Mutating a minibinder against a pyrophosphokinase

The target is 2-amino-4-hydroxy-6-hydroxymethyldihydropteridine pyrophosphokinase from Methylorubrum extorquens.

Target sequence: MTRAYLGLGSNIGDKAAMLAGAVEHLAATPGIRVVARSADYRTPPWGDTDQDWFLNAAVAIDTELTPHGLLEVCLSIEAALGRVRERRWGPRVIDIDVLAYEGAQVSDERLVLPHRFVRERAFVLVPLAEIAPDLVIGGETVREALAKLDPSGIERVE

Starting binder sequence: ESVLSKLKKAIKKFEKDFDKVAKKYPNDDKKFFKAGMKLNKKFLKEIEKLLKQASEEEQENEDELDDLFNEAYKILRDRARQLKWLLAKKQ

Predicted starting complex, target first:
């Protein structure tokens, strides 16, 4: 199995339920084992507390899947959680981004690993630093990358 | 007019309007984010309205309509992801 890291995000509906559902689907996938999950964190856009905010978490997994196979599973989980069934209330929006896959560098139309922007975004580095502060991405640790950013306004959800 | 027809129009309008917003603010991520999120909320409200109407009425093209709702949610999800990655850039 190979270690990979995923970013979870939701900004619509019951955001915490969407993140929990994504972790449940990952854990139920043959060839994936969830190793760690961060707390949920909320990010108000540019510190504006009166706007809709995102809820984000990070997940560490061990996987037998290839990088592209893992991407396909993530896309399938997004679709399953977002699927309209019996025309019930409330859309379900969940993002699952592949952030890093140990030992892999990928750059094609569908997948870039490590994720092109992961070192530049506090909304993903804050939860990732909770579970993998010493993970090296692009020649620096998550801790080092986060130290260069301003995480103001990002709050851990109890 | 059918829910299917209304949903097709809503998707087309949303994609066009989102493209316009993206082109209007190519160098101002904050303005792009605000305008894009406003469009996402409006599209979400329209999807919810049409979903309610579909649940209250028998539909002839059930499989095609279900596929189209799922497409609408995928488009909304993709745009939300796009806007999410604008958050907390160095400013």
């Amino acid at each position: 199995m190979t270690r990979a890291y995923l970013g979870l995000g939701s900004n619509i509906g019951d955001k915490a339920a969407m993140l929990a559902g994504a972790v449940e689907h990952l854990a139920a996938t043959p060839g994936i084992r969830v190793v760690a999950r961060s707390a949920d964190y909320r990010t108000p856009p540019w510190g504006d507390t009166d706007q809709d905010w995102f809820l984000n978490a990070a997940v560490a997994i061990d996987t037998e899947l290839t990088p592209h196979g893992l991407l396909e599973v993530c896309l399938s989980i997004e679709a399953a959680l977002g699927r309209v069934r019996e025309r019930r209330w409330g859309p379900r929006v969940i993002d699952i981004d592949v952030l890093a896959y140990e030992g892999a560098q990928v750059s094609d139309e569908r997948l870039v690993l490590p994720h092109r922007f992961v070192r530049e975004r506090a909304f993903v580095l804050v939860p990732l630093a909770e579970i993998a502060p010493d993970l090296v991405i692009g020649g620096e640790t998550v801790r080092e990358a986060l130290a260069k950013l301003d995480p103001s306004g990002i709050e851990r959800v109890e | 007019e059918s829910v299917l027809s209304k949903l097709k129009k809503a998707i087309k309008k949303f994609e066009k309007d989102f493209d316009k917003v993206a082109k209007k603010y190519p160098n101002d991520d904050k303005k792009f984010f605000k305008a894009g999120m406003k469009l996402n909320k409006k599209f979400l409200k329209e999807i919810e309205k049409l979903l309610k109407q579909a649940s209250e009425e028998e539909q002839e093209n059930e499989d095609e309509l279900d596929d189209l709702f799922n497409e609408a949610y995928k488009i909304l999800r993709d745009r939300a992801r796009q806007l999410k990655w604008l958050l907390a850039k160095k400013q």

All structures and binding effects described here are predicted by computation, not measured in a laboratory.

Trial 1. What does F33Y/L44Y/Y73M/K89R do to the starting binder? Result: Predicted binding is greatly improved, and this variant becomes the reference, the best design so far. Both new tyrosines keep the old packing and add hydrogen bonds to the target backbone, Y33 at target D52 and Y44 at target P91. Binder M73 still rests on target V84 and P91 and also reaches R92, while position 89 makes no lasting contact. The hydrogen bonds may help, but no mutation can be credited alone.

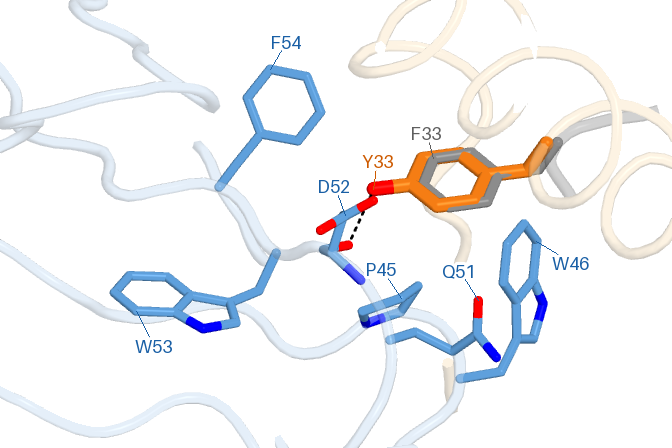
F33Y beside target P45, W46, D52 and F54, with the old side chain gray, the new one orange and target residues blue. Here and below, any dashes link polar atoms that lie close in one sampled model; the text counts only contacts that most of the models share.

Trial 2. How does Y33F/M37F/K42D/A80R compare with the reference? Result: It ranks far lower. Without its hydroxyl, binder residue 33 loses the bond to target D52, and F37 gives up methionine's contact with target N11. Binder R80 gains hydrogen bonds to target G9 and N11 and a salt bridge to D95, which may not repay the cost of burying a charge. Binder position 42 stays off the interface.

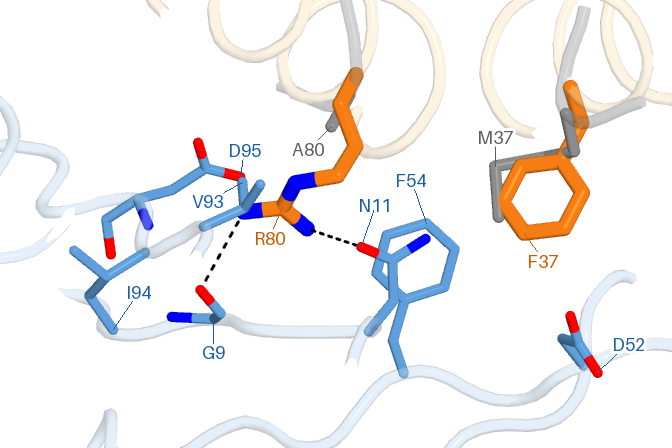
A80R and M37F with target G9, N11, D52, F54 and D95.

Trial 3. What is the effect of N70Y alone? Result: The predicted effect is strongly negative. Binder N70 only grazes target R83 and V84, whereas the tyrosine leans on target A79. Elsewhere, binder Y33 loses its hydrogen bond and M37 leaves target D52 and F54, suggesting that the bulky ring disturbs how the binder sits.

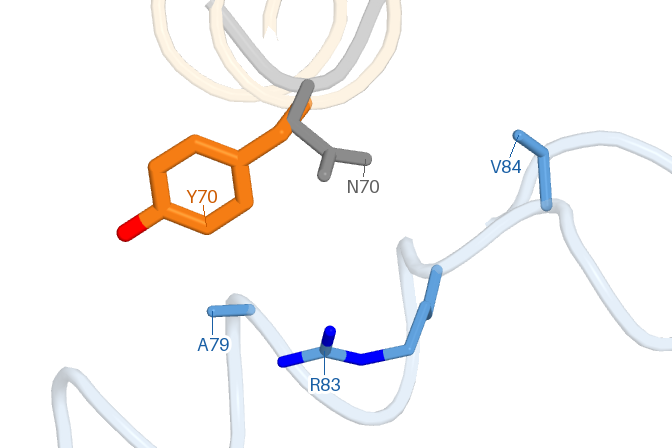
N70Y with target A79, R83 and V84.

Trial 4. Does exchanging one positive side chain for another, K41R, matter? Result: The variant ranks slightly higher and becomes the reference. Lysine and arginine both form a salt bridge with target D52, so the contacts do not explain the small gain.

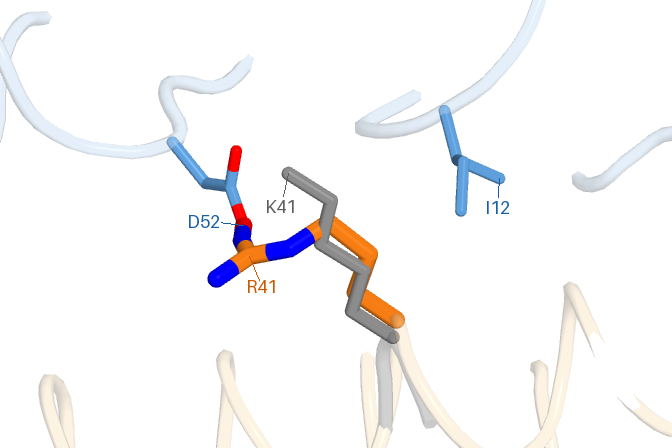
K41R with target I12 and D52.

Trial 5. What happens with A88P, in the loop after the binder's third helix? Result: Predicted binding is reduced. Alanine lightly brushes target W46, E120 and R121, while proline settles against A122 and F123. However, binder D29, N40 and L87 lose contacts with target W46, N11 and T43, respectively. Proline's restricted backbone may buy local packing at the expense of the wider fit.

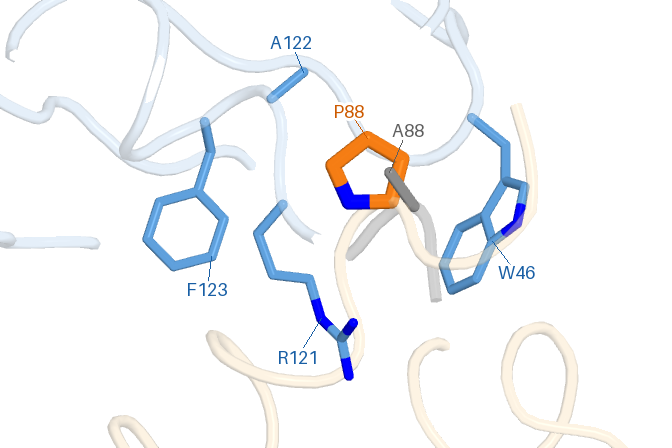
A88P with target W46, R121, A122 and F123.

Trial 6. How does M37H/Y44F/L51W/A88R fare? Result: It is a much poorer predicted binder. Binder W51 spreads along the target loop between V84 and P91, H37 hydrogen-bonds to target D52 but leaves N11 and F54, and R88 makes only glancing contacts. The bonds from binder positions 33 and 44 to the target backbone disappear, as does the R41 salt bridge. Those losses plausibly outweigh the tryptophan's broader coverage.

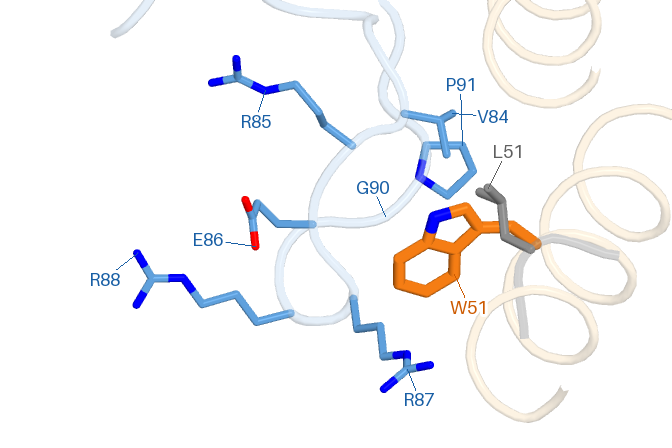
L51W with target V84, E86, R87, G90 and P91.

Trial 7. What does A80V do in the third helix? Result: It is predicted to be deleterious. Valine turns alanine's faint contacts with target F54 and V93 into steady packing, but binder D29 leaves target W46 and binder N40 loses its hydrogen bond to target N11. Valine branches next to the backbone, a shape that may suit this helical site poorly.

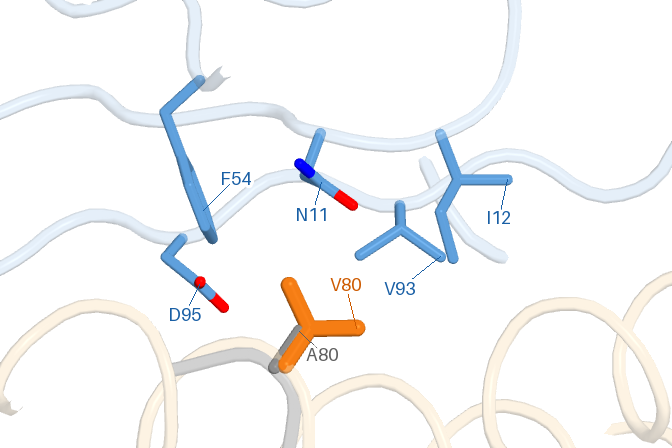
A80V with target N11, F54 and V93.

Trial 8. Where does F32L/L51N/L87S/A88L rank? Result: It ranks lower than the reference. Binder N51 hydrogen-bonds to the backbone of target V84 but lets go of R85 and P91, and binder S87 keeps target W46 but loses T43 and P45. Binder L88 engages target R121 and F123, while position 32 stays out of contact. Replacing two interface leucines with small polar residues probably costs more than L88 adds.

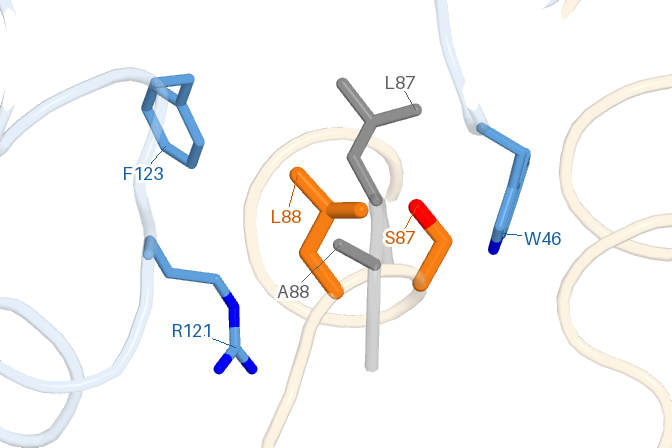
L87S and A88L with target W46, R121 and F123, the old binder superimposed on the new pose.

Trial 9. What follows from Y44L/W85Y/L86P/R89K? Result: The predicted effect is negative, and the binder shifts position. Binder W85 occupies a pocket that includes target D97, H115, F117 and F123, but Y85 lies on target L111 and V112 instead. Binder L44 lacks the bond to target P91, and K89 loses target R121. Proline at the lightly contacting binder position 86 could distort the helix, so the shift has several possible causes.

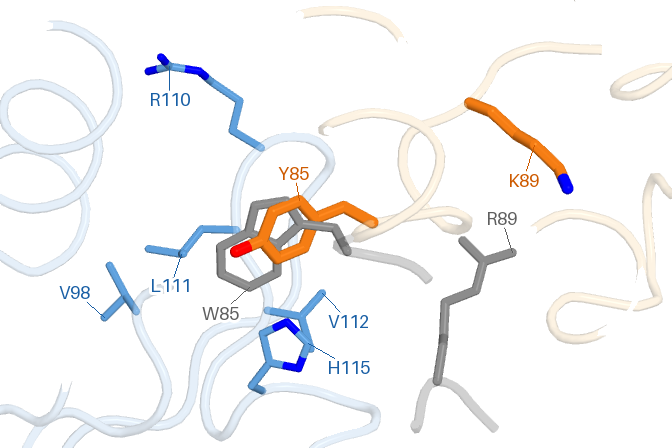
W85Y and R89K with target L111, V112 and H115, the old binder superimposed on the new pose.

Trial 10. What about the pair W85Y/L87S? Result: Predicted binding is sharply reduced. Here binder Y85 stays in the pocket, hydrogen-bonding to target D97, H115 and R121, but no longer reaches L99, V118 or V124. Binder S87 again gives up target T43 and P45. Polar contacts seem a poor substitute for the lost packing, although the two mutations' shares cannot be separated.

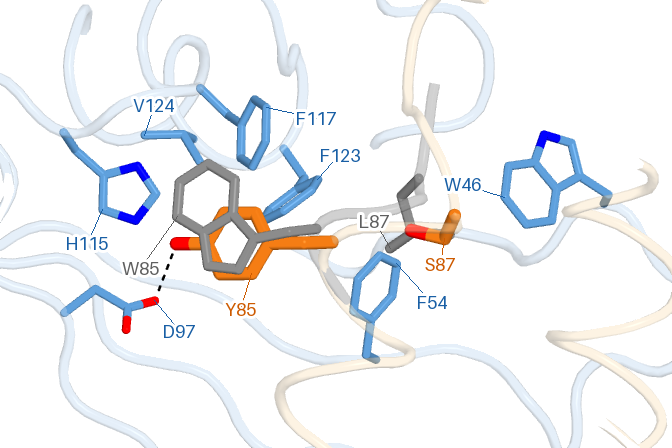
W85Y and L87S with target W46, F54, D97, H115 and F123.

Trial 11. How does the reference respond to W85L alone? Result: The mutation is predicted to be strongly deleterious. Tryptophan fills the pocket and hydrogen-bonds to target D97, whereas leucine merely skims target R121. Binder D29 and Y33 also lose contacts. Hydrophobicity alone appears insufficient here without the size and hydrogen-bond donor of the indole ring.

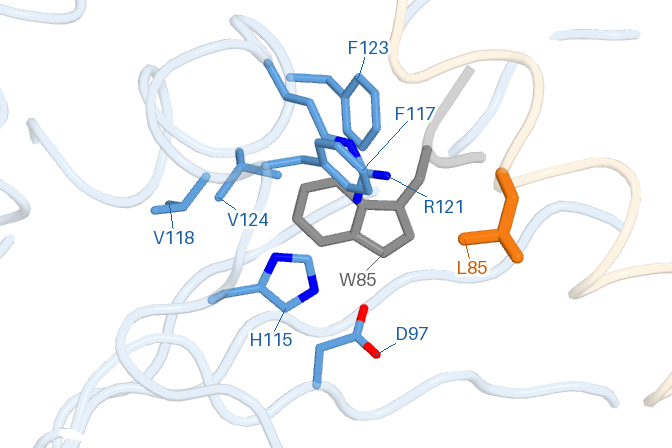
W85L with target D97, H115, F117, R121 and F123.

Trial 12. What does D29E/A80L bring? Result: It is a slightly better predicted binder and becomes the reference. Binder E29 rests on target W46 as aspartate does. Binder L80 packs against target N11, I12 and V93, and binder L76 joins it on I12. Leucine may fill this space with less strain on the helix than valine, though its effect is not isolated. Binder Y33 and N40 lose their hydrogen bonds, so neither bond appears essential.

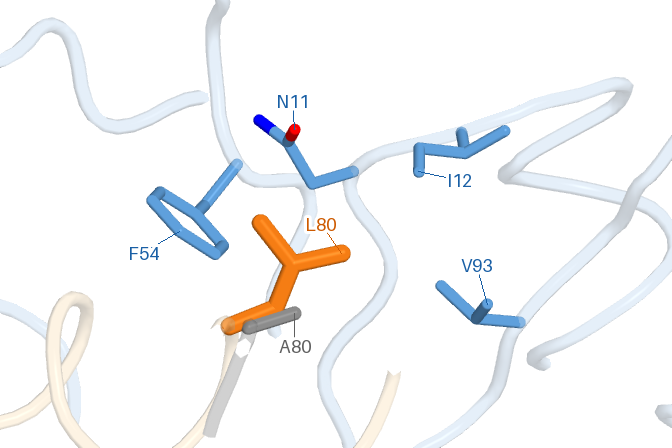
A80L with target N11, I12, F54 and V93.

Trial 13. How does R41K/N70E/I75A/L80R perform? Result: It ranks far lower. Binder E70 gains a salt bridge with target R83, and binder R80 hydrogen-bonds to target N11. Yet binder positions 76 and 80 both leave target I12, and binder R77 loses its salt bridge with target E78. Binder positions 41 and 75 make little or no contact in either design. As in trial 2, a charge at position 80 is a plausible but unproven cause.

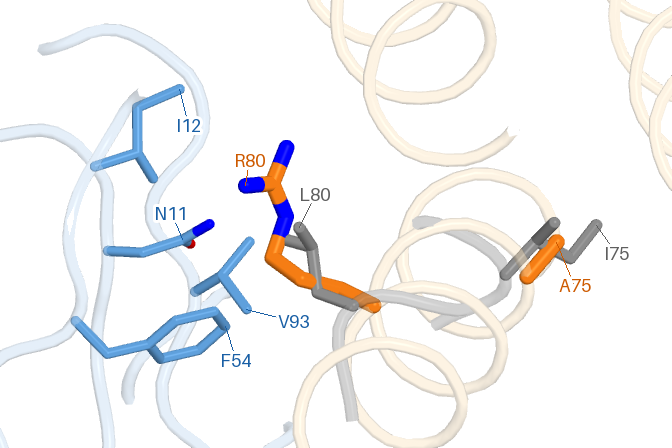
L80R and I75A with target N11, I12, F54 and V93.

Trial 14. What is the effect of R41K/D66Q/R77Y/L87Y? Result: The predicted effect is strongly negative. The variant cannot be placed reliably on the target, so its contacts are unknown. In the reference, binder D66 and R77 form salt bridges with target R85 and E78, binder L87 lies on target W46 and F54, and binder R41 has no stable partner. Removing the two pairings or enlarging residue 87 might explain the drop.

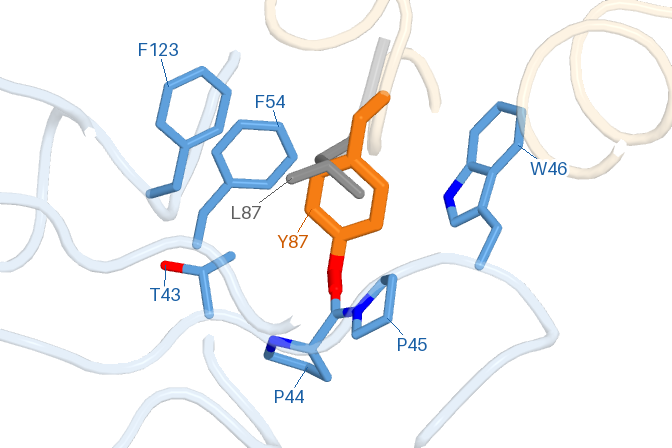
L87Y with target T43, P45, W46 and F54.

The best design is that of trial 12, which carries D29E/F33Y/K41R/L44Y/Y73M/A80L/K89R. It ranks far higher than the start, and its interface is predicted with confidence.

Final binder sequence: ESVLSKLKKAIKKFEKDFDKVAKKYPNDEKKFYKAGMKLNRKFYKEIEKLLKQASEEEQENEDELDDLFNEAMKILRDRLRQLKWLLARKQ

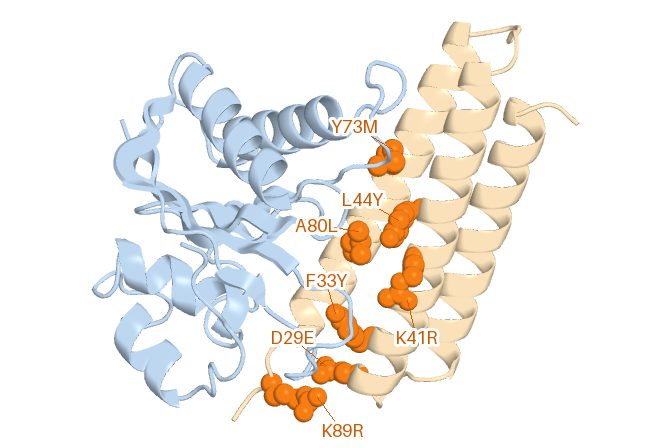
The final complex, with the target pale blue, the binder pale orange and side chains that differ from the start as orange spheres.

The predictions most clearly favor tryptophan at binder position 85, bonded to target D97 and enclosed by H115, F117, F123 and their neighbors. The best design also keeps complementary charges along that helix: binder R77, R81 and K84 meet the acidic target patch of E78, D95 and D97, while binder E62 and D66 meet target R85.

Elsewhere they favor hydrophobic packing, with binder L51 and M73 on target V84 and P91, binder L80 on target I12 and V93, and binder M37 and L87 on target F54. Tyrosines at binder positions 33 and 44 cover target W46 and I12, although their hydrogen bonds do not persist in the final model. These preferences come from combined mutations and are less certain.

The predictions argue against a smaller residue at binder position 85, tyrosine at 70, valine at 80 and proline at 88, and more tentatively against arginine at 80 and serine at 87. A new local contact often comes with losses elsewhere, so each mutation is best judged across the whole interface.